The target was a DUF937 domain-containing protein from an unclassified Novosphingobium.

Target sequence: MDWLTTLRRSGGINALSRQLGASPADVSAAATALLPALLAGLRQAADTLGEGDAGVQSLVDVLAELGGGQLAADVMGPGPLDTAPGVLLLDRVLGPEVARRAVLVEAERSQGLALELGERVLPALAMLVGGYITARAGGSGAEGSGGLDELGGLRDTLTPDAGDSGADRI

Starting nanobody, numbered sequentially along the chain: QVQLQESGGGLVQAGGSLRLSCAGSGRITNNFMFAWFRQAPGKEREFVSSIRLSDDSTVYRDSVKGRFTIARDNAANAVYLQMNSLKPEDTAVYYCAAVNLSTREGYWGQGTQVTVSS

Predicted starting complex, target first:
Amino acid sequence: MDWLTTLRRSGGINALSRQLGASPADVSAAATALLPALLAGLRQAADTLGEGDAGVQSLVDVLAELGGGQLAADVMGPGPLDTAPGVLLLDRVLGPEVARRAVLVEAERSQGLALELGERVLPALAMLVGGYITARAGGSGAEGSGGLDELGGLRDTLTPDAGDSGADRI
Amino acid sequence: QVQLQESGGGLVQAGGSLRLSCAGSGRITNNFMFAWFRQAPGKEREFVSSIRLSDDSTVYRDSVKGRFTIARDNAANAVYLQMNSLKPEDTAVYYCAAVNLSTREGYWGQGTQVTVSS
Repeated sequence: MDWLTTLRRSGGINALSRQLGASPADVSAAATALLPALLAGLRQAADTLGEGDAGVQSLVDVLAELGGGQLAADVMGPGPLDTAPGVLLLDRVLGPEVARRAVLVEAERSQGLALELGERVLPALAMLVGGYITARAGGSGAEGSGGLDELGGLRDTLTPDAGDSGADRI
Repeated sequence: QVQLQESGGGLVQAGGSLRLSCAGSGRITNNFMFAWFRQAPGKEREFVSSIRLSDDSTVYRDSVKGRFTIARDNAANAVYLQMNSLKPEDTAVYYCAAVNLSTREGYWGQGTQVTVSS
């Protein structure tokens, strides 16, 4: 799955632009710069929680505790956006504040993403992505996922370079 | 495994300067980033500056650009923060932090108080 295309098609880029007061072009560039690290963090968090689909299910359960689908609904809503759940999500998937800072510094160094823009985008982007992951698992609450095929598809979307959902379902 | 010790905090008048040091012990490689954070009373902790050890590249919060300089101490396993043109709003506990960029493991010092009087 191409996350940037998904965010554009769902209206997520425009919602982030509205919530943060930044142009859609700036938000799109920020998402492009930050999504690889965010997805890698989510995958690593899942792998830490368990092997294969069990780890992905445990990640979905963590996201559900943080708000589940409501994370994305809050970003898409009228605002003002409370990004505290996004910060908690980032603590779980990228690590402590200094590790999150390292992600932003690298995006600034390698892609020119203004540090202050990245600081504002990353928590809200995390809420949007986390909410979409929870919704795809078939639950808006703590129950988590659909069947094994759904979990295999989610695991594949977290792989860098991949958008090929469902390719490895065993 | 990595321990960080800050020093150099104190009381200074507005417009003055201080130099904070952060000494690291343990296995610190070029794959680390060091950073300074600060926390004023009643406020959230905020990023101030960072230095990546692999290439000495630095980043600064906008509010301190041109006034603060982060650098590594070539003779020691340490970084420092030179703070010039200090303002009362710079008053905070300053924390040294480091992260292993390969493992995402982070380390914190205990903090040092900086107080800027008007």

Every structure and effect described here was computed with a predictive model, and none was measured.

We begin with S57N, V59R and V99G. In the binder's CDR2, Ser57 grazed the target's Arg109 and Val59 lay against its Val105 and Leu115, while Val99 in CDR3 rested on the target's Val98 and Ala99. With these mutations, the predicted association seemed to deteriorate sharply. No reliable pose emerged, but an arginine may have fitted poorly among hydrophobic neighbours. The starting sequence remained our working design.

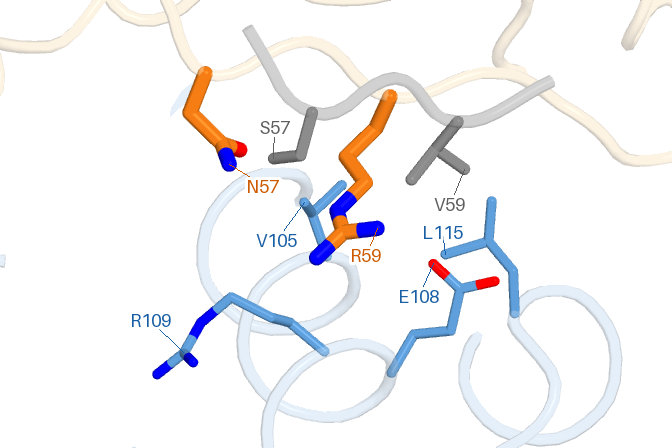
V59R and S57N near the target's Val105, Glu108, Arg109 and Leu115, with old side chains gray, new ones orange and target residues blue. Throughout, dashed lines are the polar contacts of just the one model drawn; some don't hold up in repeat predictions, and the text doesn't count them.

Next came M33W and S57A. The binder's Met33, in CDR1, sat on the target's helical Ala102 and Val105, and its Ser57 just reached the target's Arg109. The predicted effect was much stronger binding, and this became the working design. Trp33 kept methionine's partners, Ala57 settled against Arg109, and the binder's Ser102 gained a backbone hydrogen bond to the target's Gln44, although framework Arg45 lost its salt bridge to the target's Glu97. Closer packing may have helped, but neither mutation could claim the credit alone.

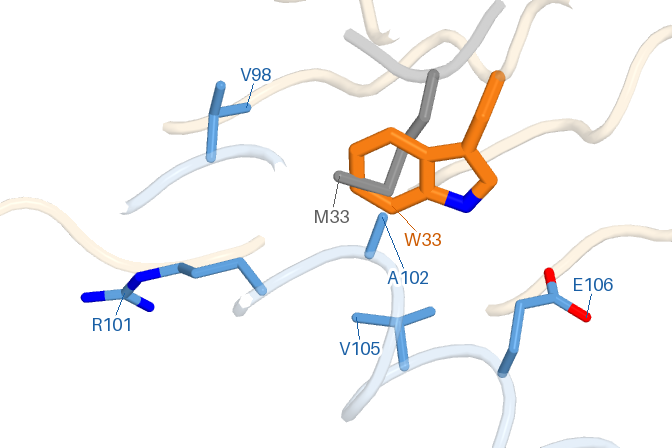
M33W beside the target's Arg101, Ala102 and Val105.

Then we had R52F with G106Q. Arg52, in the binder's CDR2, formed a salt bridge with the target's Glu106 and a hydrogen bond to its Ile170 backbone, despite lying near its positive Arg109. Gly106, in CDR3, brushed the target's Pro96 and Val98. The pair was predicted to hinder binding severely, left no dependable pose, and was dropped.

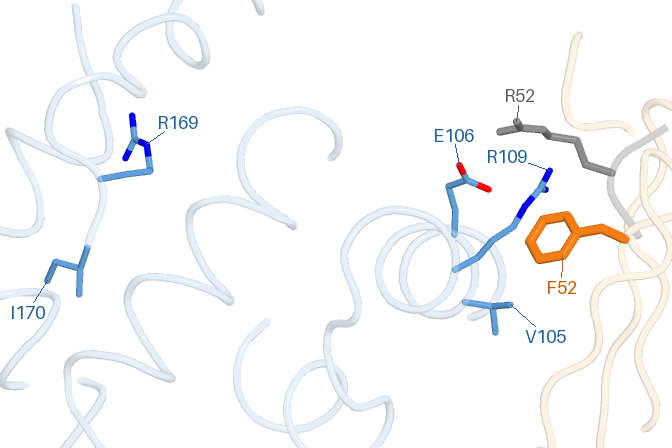
R52F near the target's Glu106, Arg109 and Ile170.

What about R52F alone, replacing that same partner of the target's Glu106? The modelled association again seemed to deteriorate sharply. Phe52 lay against the target's Val105, Glu106 and Arg109, and the binder's Asp55 gained a salt bridge to Arg109. Apparently this could not replace the arginine's charge pairing and hydrogen bond, so Arg52 stayed.

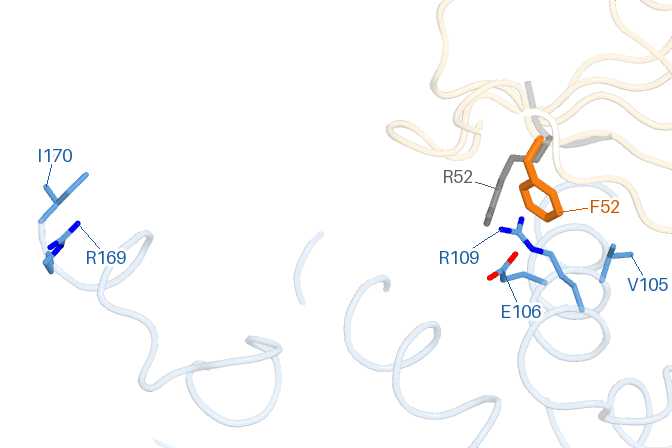
R52F with the target's Val105, Glu106, Arg109 and Ile170.

Another variant combined S50W and R104Y. The binder's Ser50, in CDR2, skimmed the target's Val105, and its Arg104, in CDR3, leaned on the target's Leu94. The expected effect was much weaker binding, so we kept neither. Without a trustworthy pose, crowding by the aromatic rings was only a guess.

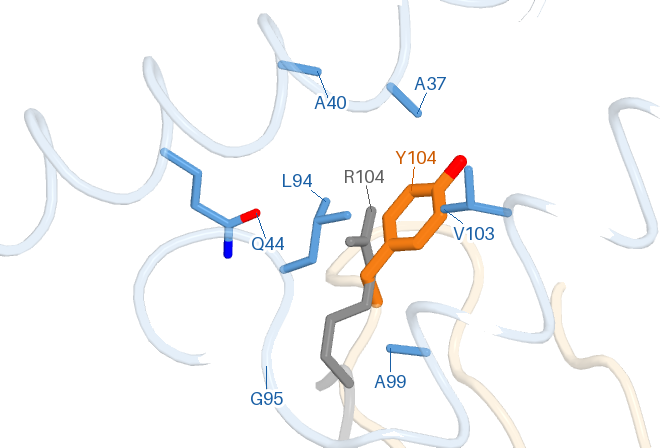
R104Y near the target's Gln44, Leu94 and Ala99.

R52F and G106Q then returned alongside A57G. The binder's Arg52 paired with the target's Glu106, its Ala57 touched the target's Arg109, and its Gly106 grazed the target's Pro96 and Val98. This combination was predicted to hinder binding greatly and was discarded. The complex could not be placed reliably, and losing Arg52 was probably enough to explain the decline.

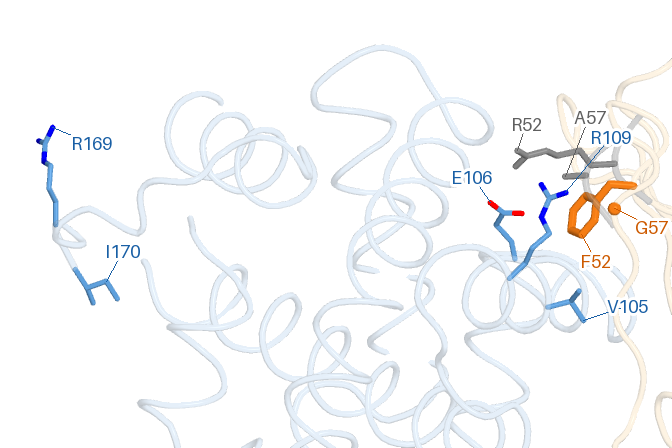
R52F and A57G near the target's Glu106 and Arg109.

In CDR3, we turn to V99E, S102F and R104E. The binder's Val99 covered the target's Val98 and Ala99, its Ser102 had the backbone hydrogen bond to the target's Gln44, and its Arg104 met the target's Leu94. The computed association seemed to deteriorate steeply, and the working design stood. No credible pose was found; glutamates plausibly suited this hydrophobic patch badly.

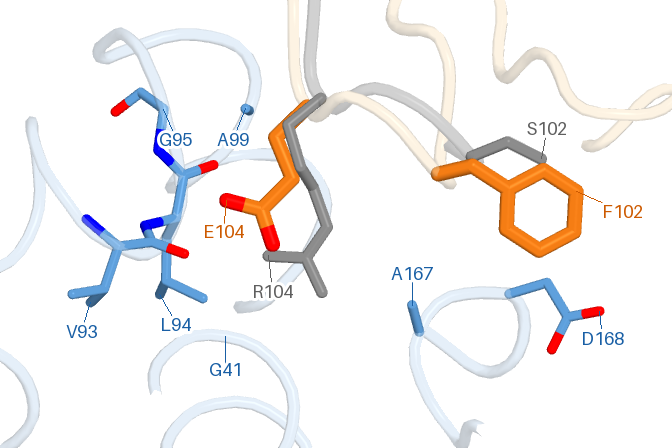
R104E and S102F, laid onto the earlier pose, near the target's Val93, Leu94 and Ala99.

Now consider W33M, V99A and G106Q. The binder's Trp33 rested on the target's Ala102 and Val105, its Val99 on the target's Val98 and Ala99, and its Gly106 lightly on the target's Pro96 and Val98. The modelled effect was stronger binding, giving us a new working design.

The restored Met33 lay on the target's Val98 and Arg101, and the binder's Ala99 kept valine's partners. Gln106 pressed against Pro96 and Val98 and hydrogen-bonded to the Val98 backbone, while framework Arg45 regained its salt bridge to the target's Glu97. A smaller residue at 99 and a longer polar one at 106 may have seated the loop better, though their contributions were not separated. Notice that G106Q had previously appeared only in the company of R52F.

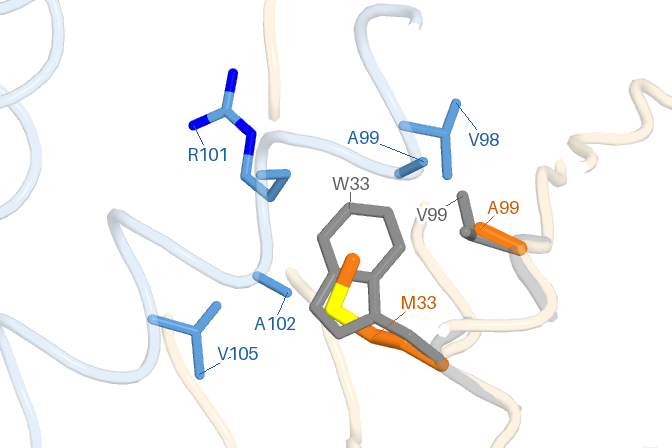
W33M and V99A, with the old binder laid onto the new pose, near the target's Val98, Ala99 and Arg101.

D56S changed a CDR2 residue that had no lasting contact with the target. For this binder, it was predicted to be roughly binding-neutral. Serine found no steady partner either, which probably explained the indifference, and we kept Asp56.

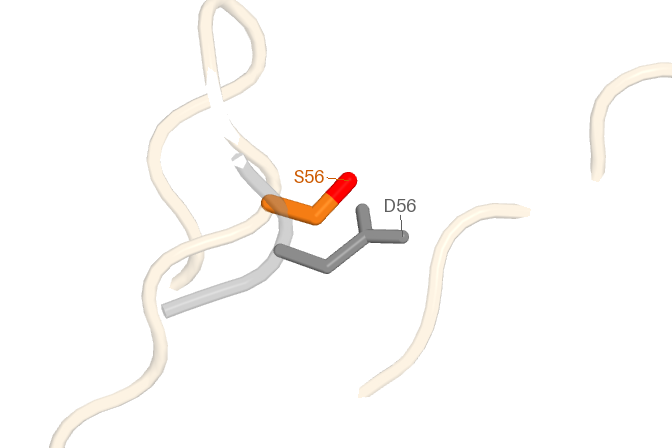
D56S, with no target residue close enough to draw.

We then had R52Y, A57V and R104K. The binder's Arg52 paired with the target's Glu106, and its Ala57 touched the target's Arg109. Its Arg104 by now hydrogen-bonded to the target's Gln44 and Val93 backbone while lying across the target's Leu94 and Ala99. The predicted association seemed to deteriorate, and the variant was set aside. Val57 still met Arg109, but Tyr52 touched only the target's Val105, and Lys104 only its Ala99. Lysine preserved the charge without the hydrogen bonds, so losses at either arginine could have been responsible.

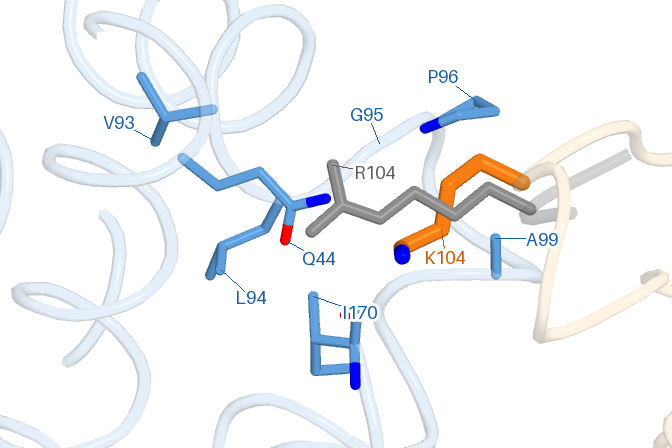
R104K near the target's Gln44, Val93, Leu94 and Ala99.

Next were D55N, A99Q and R104D. In the binder, Asp55 of CDR2 grazed the target's Arg109, Ala99 sat on the target's Val98 and Ala99, and Arg104 bonded to the target's Gln44 and Val93. The predicted effect was far weaker binding, and none was retained. There was no reliable pose to inspect, but a short aspartate could hardly have reproduced arginine's reach or donated its hydrogen bonds.

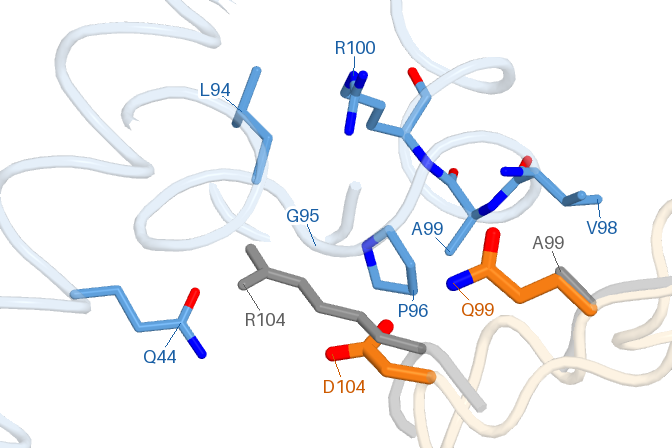
R104D and A99Q, laid onto the earlier pose, near the target's Gln44, Leu94, Val98 and Ala99.

Take A57D, A98L and A99V. The binder's Ala57 touched the target's Arg109; in CDR3, its Ala98 skimmed the target's Val98, and its Ala99 rested on the target's Val98 and Ala99. Together they were predicted to hinder binding markedly, so the alanines stayed. Asp57 did form a salt bridge with Arg109, and Leu98 and Val99 kept their predecessors' contacts, but the binder's Leu101 lost touch with the target's Ala102. Added bulk may have shifted CDR3, although the contacts hardly explained so large a decline.

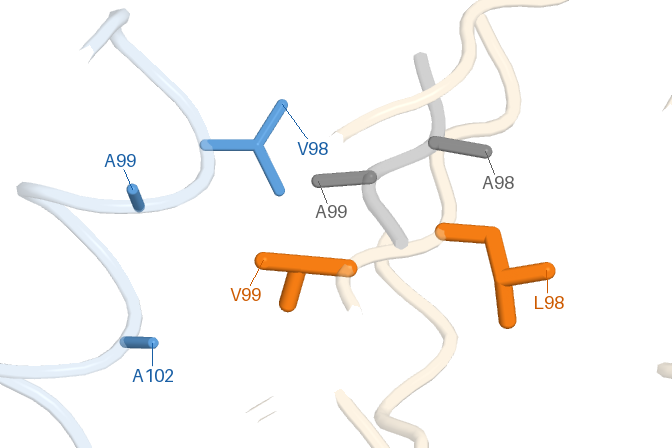
A99V and A98L beside the target's Val98, Ala99 and Ala102.

V59A trimmed the CDR2 valine that lay on the target's Val105 and Leu115. With this mutation, the predicted association seemed to improve, and the variant became the working design. Ala59 kept only Val105, while the binder's Lys65 gained a salt bridge to the target's Glu108. Perhaps the smaller side chain let the neighbouring framework approach the target helix.

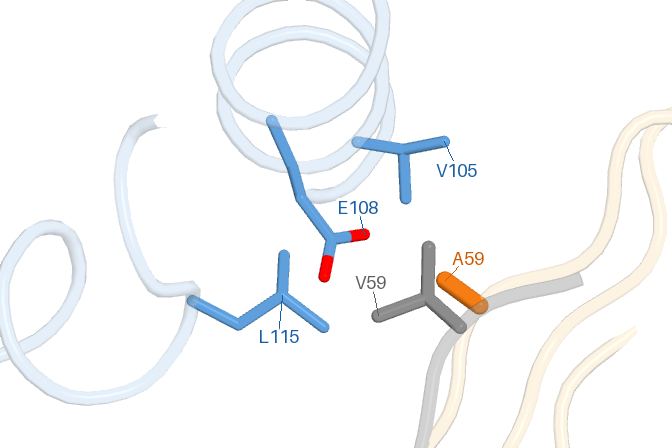
V59A near the target's Val105, Glu108 and Leu115.

Then came L101P with R104N, both in CDR3. The binder's Leu101 lay on the target's Ala99 and Ala102, and its Arg104 hydrogen-bonded to the target's Gln44 and the backbone of Val93 and Leu94. The computed effect was much weaker binding, and we kept neither. Pro101 retained only Ala102, while Asn104 rested on the target's Gly95 and Pro96 loop without those hydrogen bonds. Both shorter side chains probably gave up useful reach.

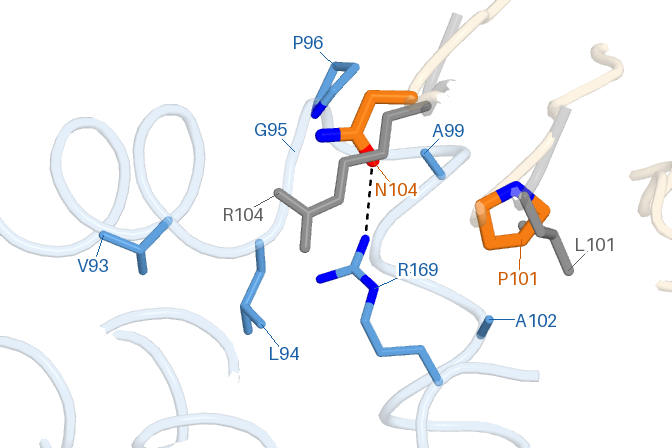
R104N and L101P near the target's Leu94, Gly95, Pro96 and Ala102.

Consider also R52T, A99V and R104I. The binder's Arg52 paired with the target's Glu106, its Ala99 sat on the target's Val98 and Ala99, and its Arg104 bonded to the target's Gln44, Val93 and Leu94. The set was predicted to hinder binding severely and was dropped. No dependable pose emerged, presumably because both arginines' polar contacts were removed.

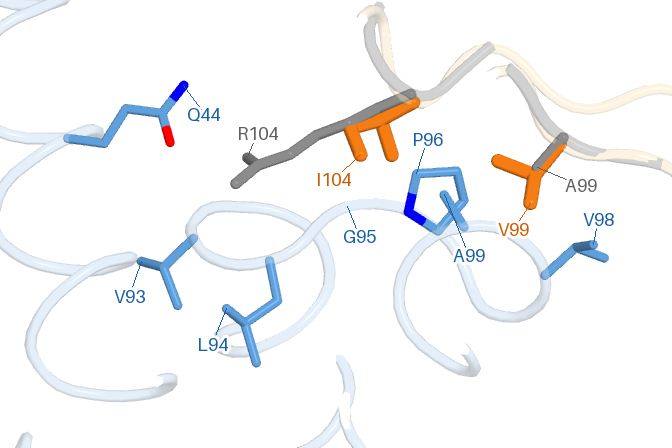
R104I and A99V, laid onto the earlier pose, near the target's Gln44, Leu94, Val98 and Ala99.

The best design therefore carried S57A, V59A, V99A and G106Q. It had a confidently modelled interface and was predicted to bind far better than the start.

Final sequence: QVQLQESGGGLVQAGGSLRLSCAGSGRITNNFMFAWFRQAPGKEREFVSSIRLSDDATAYRDSVKGRFTIARDNAANAVYLQMNSLKPEDTAVYYCAAANLSTREQYWGQGTQVTVSS

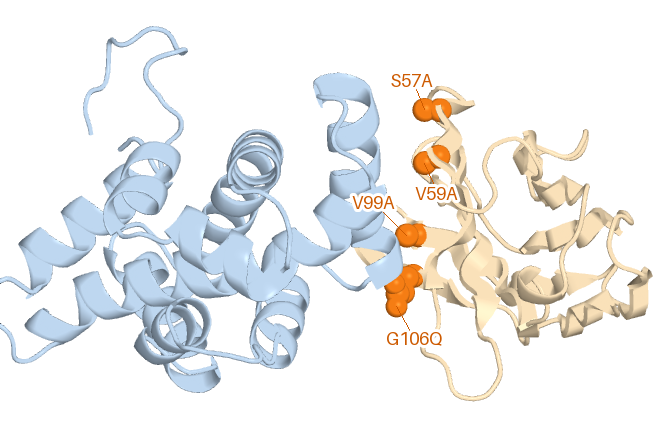
The final complex, with the target pale blue, the binder pale orange and the side chains that differ from the start as orange spheres.

So what did this target want? The predictions favored nonpolar cover for its helical Val98, Ala99, Ala102 and Val105, supplied by the binder's Met33, Phe37, Leu101 and Trp108, with small alanines at 59 and 99. Around that patch they favored complementary charges: the binder's Arg45, Arg52, Arg61 and Lys65 faced the target's Glu97, Glu106, Glu116 and Glu108, respectively, and its Asp55 faced the target's Arg109. In CDR3, they favored long hydrogen-bond donors, with Arg104 reaching the target's Gln44 and the backbone of Val93 and Leu94, and Gln106 reaching its Val98 backbone.

Only Arg52 and Ala59 were supported by single mutations, so the other preferences were less certain. The predictions argued against removing the positive charge at binder position 52, replacing Arg104, or putting large polar side chains at 59 or 99, and a new salt bridge alone did not guarantee a better design.